# Substitutions in a minibinder against a Nitrososphaerota Mrr domain protein

The starting design was a helical minibinder of 76 residues, modelled against a restriction endonuclease type IV Mrr domain-containing protein from Nitrososphaerota.

Target sequence: MSKGRQDHNSLIKHLIDHFTSLGLEVQYANYDKYQKPFPISRHAPDVIAYDRTKKIGYIGEAKVCTELVEQRTKEQLEDYSKKVMKTGDSETTKMPFFIAIPHDCNLKMTQTLKELHLDTRDNIHVMDF

Starting design: MSAREVVRELAKKIVRALEEGDEDEAFSILFFIHVPGKDEEWASKYTWEEKFEIVREVIKENGAVFFDDSSLFAPQ

This is the structural model for those sequences.
Amino acid sequence: MSKGRQDHNSLIKHLIDHFTSLGLEVQYANYDKYQKPFPISRHAPDVIAYDRTKKIGYIGEAKVCTELVEQRTKEQLEDYSKKVMKTGDSETTKMPFFIAIPHDCNLKMTQTLKELHLDTRDNIHVMDF
Amino acid sequence: MSAREVVRELAKKIVRALEEGDEDEAFSILFFIHVPGKDEEWASKYTWEEKFEIVREVIKENGAVFFDDSSLFAPQ
Repeated sequence: MSKGRQDHNSLIKHLIDHFTSLGLEVQYANYDKYQKPFPISRHAPDVIAYDRTKKIGYIGEAKVCTELVEQRTKEQLEDYSKKVMKTGDSETTKMPFFIAIPHDCNLKMTQTLKELHLDTRDNIHVMDF
Repeated sequence: MSAREVVRELAKKIVRALEEGDEDEAFSILFFIHVPGKDEEWASKYTWEEKFEIVREVIKENGAVFFDDSSLFAPQ
């Protein structure tokens, strides 16, 4: 298979593998026999993982290139990028948000984030494959 | 305490957070209900849909007036 022609399912697997490599508990995913993810704000992401040490949830979403223009994608980018959790008394932390995309649309993803004014958020992590 | 009672008590904390206008606290408790610690026996008794329904029941029973939009929860 050529690089950058990942289907949606393989992108989810990449997210799961990455979260696992970070020592996170992947508890929900649209993959294999995992439990289906619950909605966060308007939409359910493809992967939900948990850092038990920091007590913070991680959000993973896979997008193929044709999905980047969809209203659902824009809503997910807006909703997940702004989500925070209370991690202690008076402490709030932005939920890390990982987006897996084929390499072929990395520039389009960058442009989309700029158009949404999300390109400076330090909790958004784009992974291309 | 039964799994249902655990979820209901956590949901009451969500109601208190919402009454205080602390949506981040409310979301954090809701997230914990769905992703509890591994030694939390009650966690496996319900699907997330069932837990969410219990939370909605508690919110409704407690007369929470800001029920109309829920950027915290699934729409509807």

The binder's second helix lay across strands and loops of the target. From it, F27 and F31 reached into a largely hydrophobic patch that included target F38, I40, I48, M85 and M95. At one end, binder D22, D24 and S28 gathered around target K86. At the other, binder H34 and V35 met target Q27, Y28, F38 and Y50. W48, on the fourth helix, rested against target Y28 and the loop from K36 to F38 and P39.

All structures and effects described here were computed, and none was confirmed by experiment. Each mutant was compared with its parent, the best design up to that point.

## V35L

Binder V35, at the end of the second helix, touched target Q27, F38 and Y50. For this binder, leucine there was predicted to help binding, and the mutant became the parent. L35 itself touched only target Y50, but its neighbor P36 settled against target Q27 and Y28. The longer side chain may have reseated the adjoining loop.

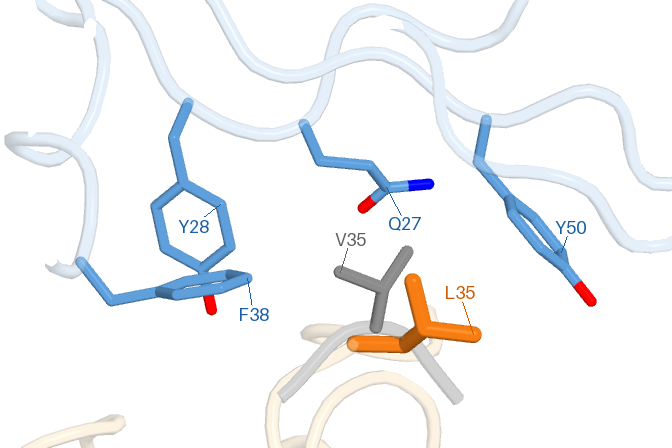
V35L beside target Q27, Y28, F38 and Y50, with the old side chain gray, the new one orange and target residues blue. In every panel, a dashed line is a polar contact in that particular model; the text follows the consensus of the predictions, so the two can differ.

## F31L and A74M

Binder F31 contacted target F38, I48, Y50, G57, M85 and M95, while A74, in the binder's tail, grazed target P39 and S41. With F31L and A74M, predicted affinity fell, and the parent was kept. L31 no longer reached target I48, Y50 or G57, and M74 only brushed target S41. Leucine probably filled the patch less fully than the ring, although neither substitution was tested alone.

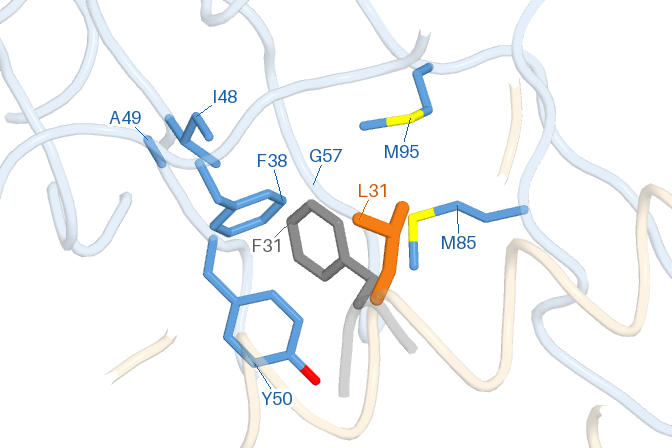
F31L among target F38, I48, Y50, G57, M85 and M95.

## L35V and P36E

This mutant restored valine at binder L35, which touched target Y50, and put glutamate at P36, which lay against target Q27 and Y28. Its computed affinity trailed that of the parent, and it was set aside. V35 recovered its original contacts, and E36 formed a hydrogen bond to target Y50 and a salt bridge to K55. These polar links apparently did not repay the loss of the leucine and proline arrangement.

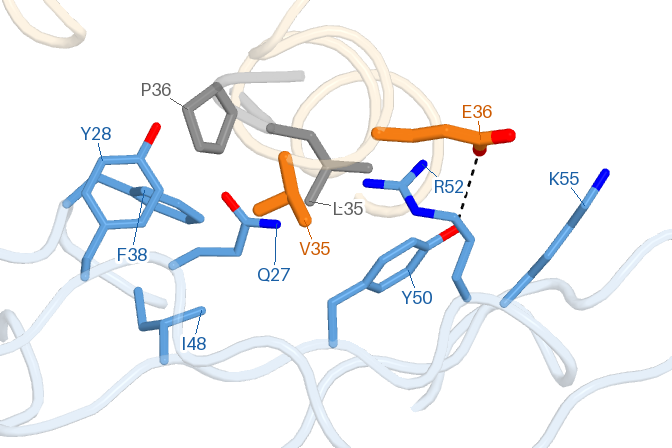
L35V and P36E near target Q27, Y28, Y50 and K55.

## E25I

Binder E25, on the second helix, leaned against target K86. With isoleucine in its place, affinity was expected to decrease, so the parent stood. I25 still touched the lysine, which suggested that the missing negative charge accounted for the loss.

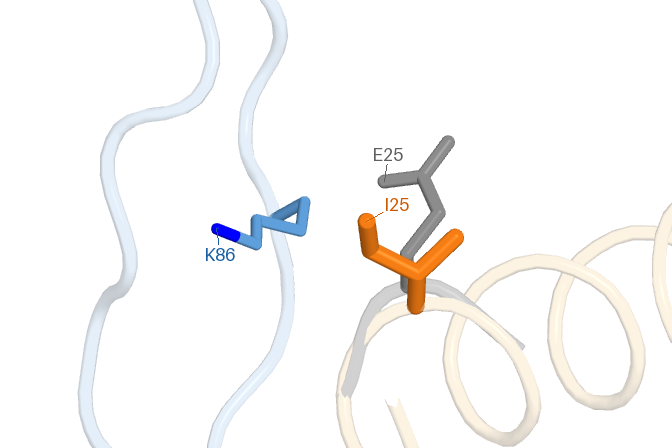
E25I beside target K86.

## I59A

Binder I59, on the fourth helix, had no lasting contact with the target. Alanine was predicted to hinder binding and was not adopted. A59 made no contact either, so the interface offered no explanation, though the binder's own packing may have suffered.

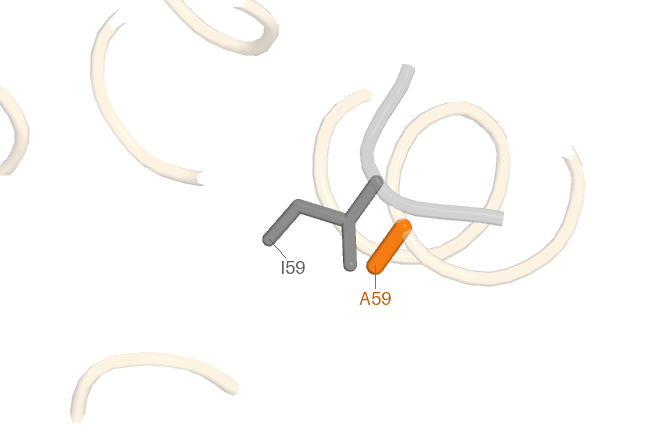
I59A, with no target residue near enough to be drawn.

## L35V and A74S

Binder L35, against target Y50, again became valine, while A74, skimming target P39 and S41, became serine. Modelled affinity fell, and the pair was dropped. S74 remained peripheral, and binder K38 gained a salt bridge to target E25, but binder P36 left target Q27 and Y28. Undoing V35L was the likely cause, given its effect alone.

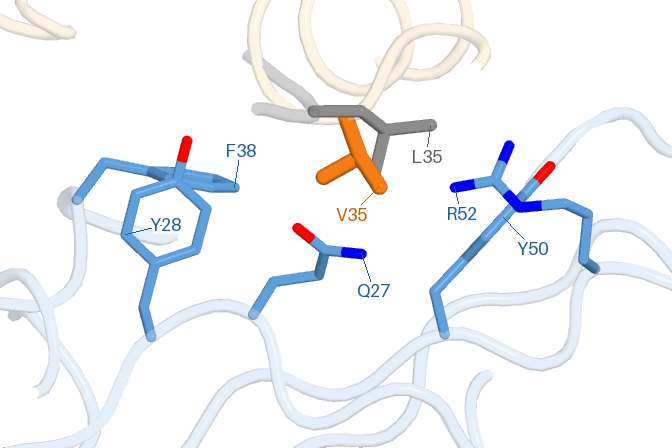
L35V with target Q27, Y28, F38, Y50 and R52.

## D24R and E25D

Binder D24 and E25 touched target V84 and K86, respectively. The predicted affinity conferred by D24R and E25D trailed far behind that of the parent, which was retained. Both contacts survived and so did not explain the loss. One possibility was that arginine placed an unfavorable positive charge near target K86.

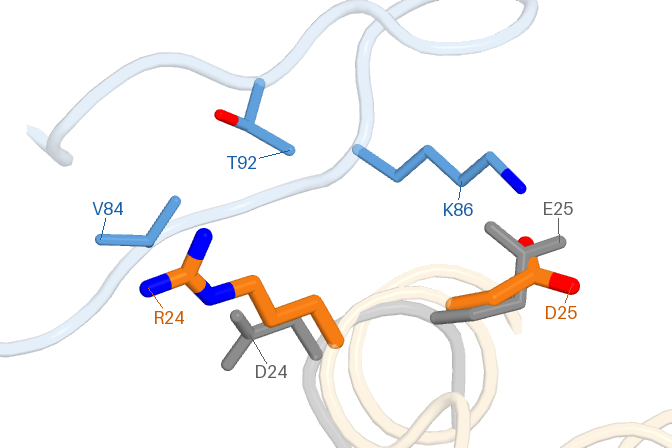
D24R and E25D near target V84, K86 and T92.

## G37A

Binder G37, in the loop after the second helix, made no persistent target contact. On substitution by alanine, affinity was expected to decrease, and the parent was unchanged. A37 also stayed clear of the target, so any cost may have come from restricting the loop's backbone.

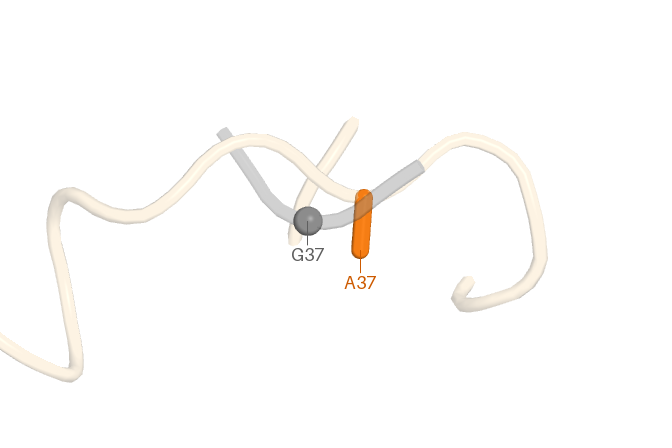
G37A, with no target residue within drawing range.

## D22N, E25Y and W48V

Binder D22 formed a salt bridge with target K86, which E25 also touched. Binder W48 covered target Y28, P37, F38 and P39 and hydrogen-bonded to the backbone of K36. Together, D22N, E25Y and W48V were predicted to hinder binding severely and were discarded. The mutant could not be placed reliably on the target. Losing the acidic charges or the broad indole ring could each have contributed.

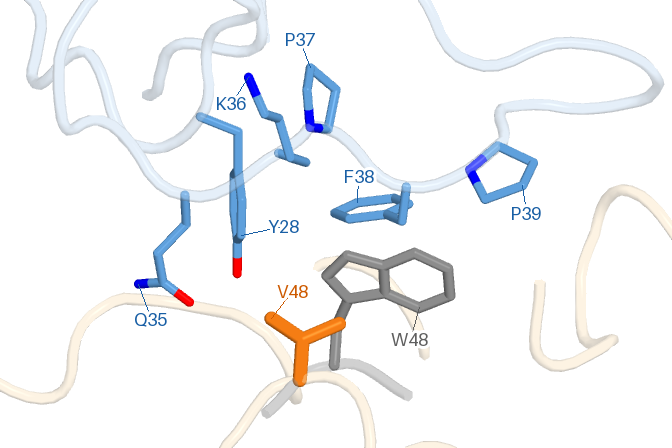
W48V with target Y28, K36, P37, F38 and P39.

## P75D

P75, in the binder's tail, rested on target R42. With aspartate there, computed affinity fell, and proline stayed. D75 formed no stable contact despite its complementary charge, although binder E25 gained a salt bridge to target K86. Proline's rigid ring may have held the tail in place.

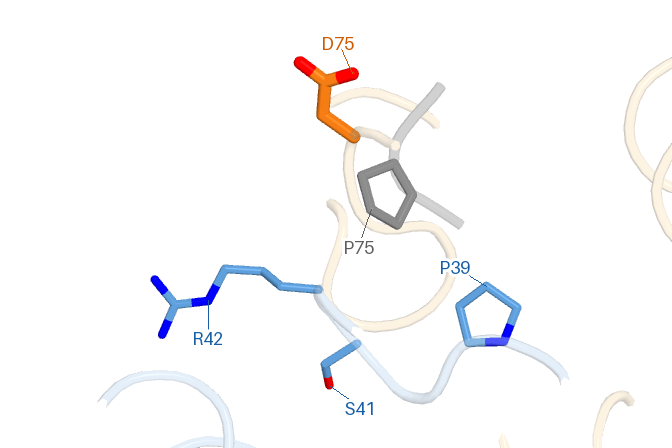
P75D near target P39, S41 and R42.

## H34L and G37A

Binder H34 touched target F38 and made a backbone hydrogen bond to target Y28, while G37 was free of the target. The predicted affinity conferred by H34L and G37A exceeded that of the parent, and both were carried forward. L34 kept the same contacts, and A37 added none. Because G37A alone had been unfavorable, the gain pointed to leucine, at least alongside A37. Its nonpolar side chain perhaps suited target F38 better.

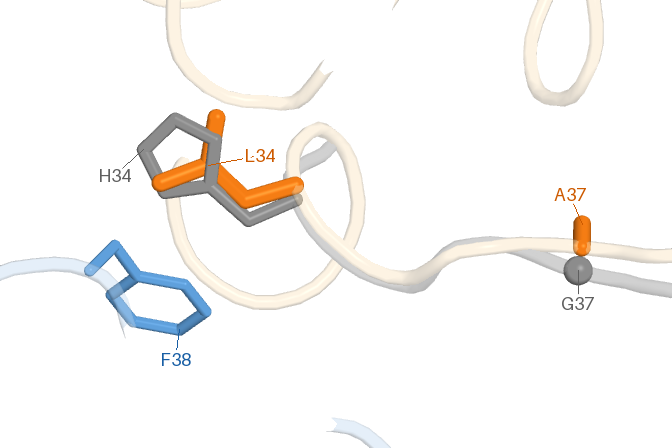
H34L and G37A with target F38.

## E25I, P36G and K51R

Binder E25 now only grazed target K86, P36 lay on target Q27 and Y28, and K51, on the fourth helix, had no regular partner. With E25I, P36G and K51R, affinity was expected to increase, and this mutant became the parent.

The binder shifted. R51 hydrogen-bonded to target Y28, the backbone of G36 to target Q27, and that of L35 to both. I25 rested on target K86, while binder F31 lost target Y50. Since E25I had been unfavorable in an earlier parent, the new hydrogen bonds were the likelier source of the gain, but the roles of glycine and arginine could not be separated.

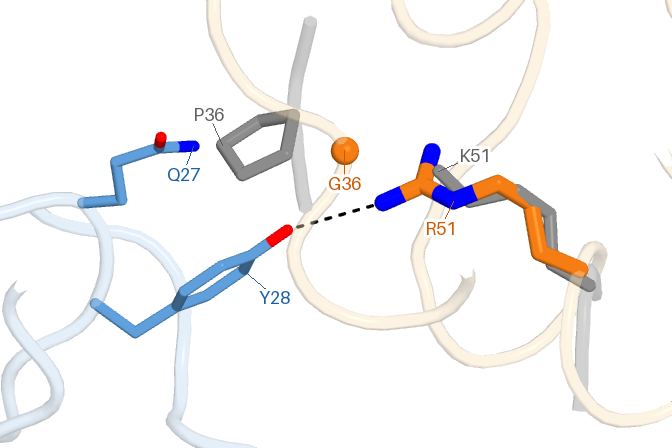
P36G and K51R beside target Q27 and Y28.

## D24L and K38Q

Binder D24 contacted target V84 and K86, and binder K38, in the loop, contacted target Q27. D24L with K38Q was predicted to hinder binding greatly, and neither was kept. L24 exchanged target K86 for T92, and Q38 merely brushed target R52. Binder D22, F27 and W48 also lost some packing. As with D24R, removing an acid near target K86 may have mattered, although a second substitution again clouded the cause.

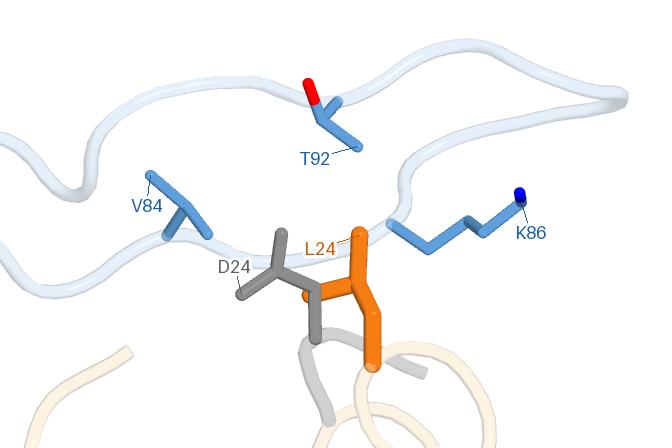
D24L among target V84, K86 and T92.

## F31G

Binder F31 sat among target F38, I48, G57, M85 and M95. With glycine there, modelled affinity fell sharply, and phenylalanine was retained. G31 lost all these contacts, and binder L35 reached target I48 but gave up its hydrogen bond to target Y28. The substitution probably left the hydrophobic patch unfilled and may also have weakened the helix.

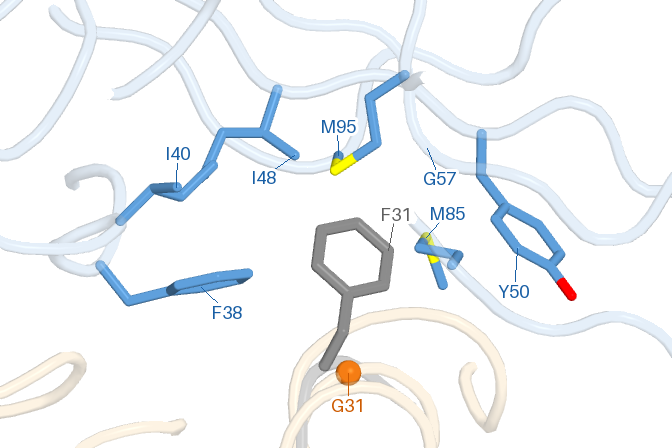
F31G with target F38, I48, G57, M85 and M95.

## F27Y, S28A and F31Y

Binder F27 lay against target I40, K83, M85 and M95, S28 hydrogen-bonded to the backbone of target K86, and F31 filled the hydrophobic patch. The computed affinity conferred by F27Y, S28A and F31Y was far below that of the parent, and the mutant was rejected.

The binder moved, Y27 disengaged, and Y31 turned to hydrogen-bond with the backbone of target S41. A28 made a backbone hydrogen bond to target K86, but binder D22 lost its salt bridge. The tyrosine hydroxyls may have been poorly tolerated in the nonpolar patch, though S28A could have shared the blame.

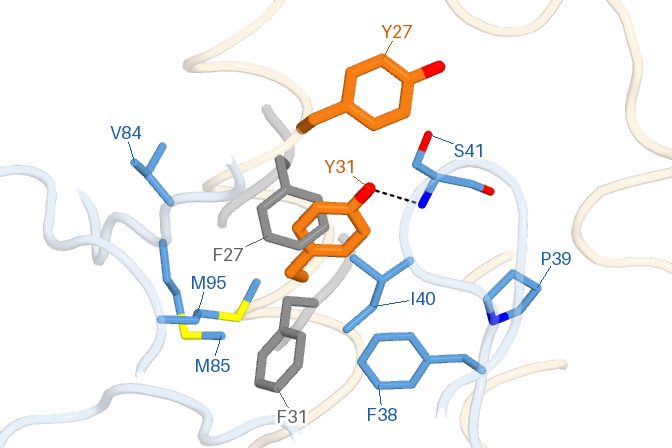
F27Y and F31Y near target F38, I40, S41, M85 and M95.

## D39G

Binder D39, in the loop, formed a salt bridge with target R52. With glycine in its place, affinity was expected to stay about the same, and the parent was kept. G39 made no lasting contact, suggesting that this ion pair contributed little, as is common where water competes for the charges.

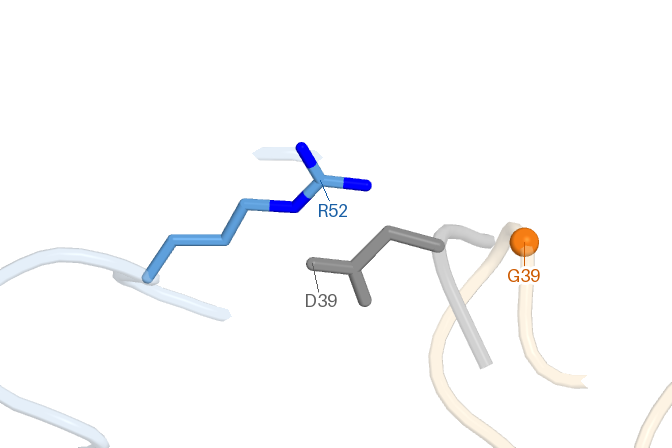
D39G beside target R52.

## The final design and what the target favors

The best design carried E25I, H34L, V35L, P36G, G37A and K51R. It was predicted to bind far better than the starting design, with a confidently modelled interface.

Final design: MSAREVVRELAKKIVRALEEGDEDIAFSILFFILLGAKDEEWASKYTWEERFEIVREVIKENGAVFFDDSSLFAPQ

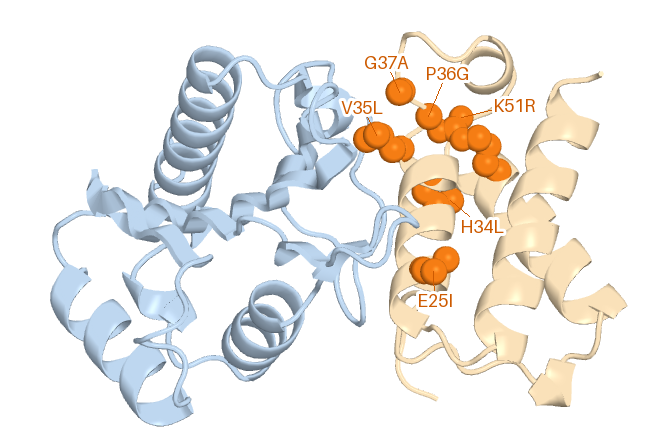
The final complex, with the target pale blue, the binder pale orange and side chains that differ from the start as orange spheres.

The predictions favored a nonpolar center. The clearest case was phenylalanine at binder position 31, over target F38, I48, M85 and M95. Binder F27 and W48 also appeared to carry the interface, though they were changed only in combination. Mutants that shrank these aromatic side chains or added hydroxyls to them all fared worse.

Near target Q27, Y28, F38 and Y50, the predictions favored leucines at binder positions 34 and 35, with G36 and R51 as part of a hydrogen-bonded arrangement. Around target K86, they favored keeping binder D22, D24 and S28, and avoiding a basic or hydrophobic residue at 24, again on evidence from combined substitutions. Binder I59 and P75 were best left intact, and a peripheral salt bridge was by itself a poor guide to predicted affinity.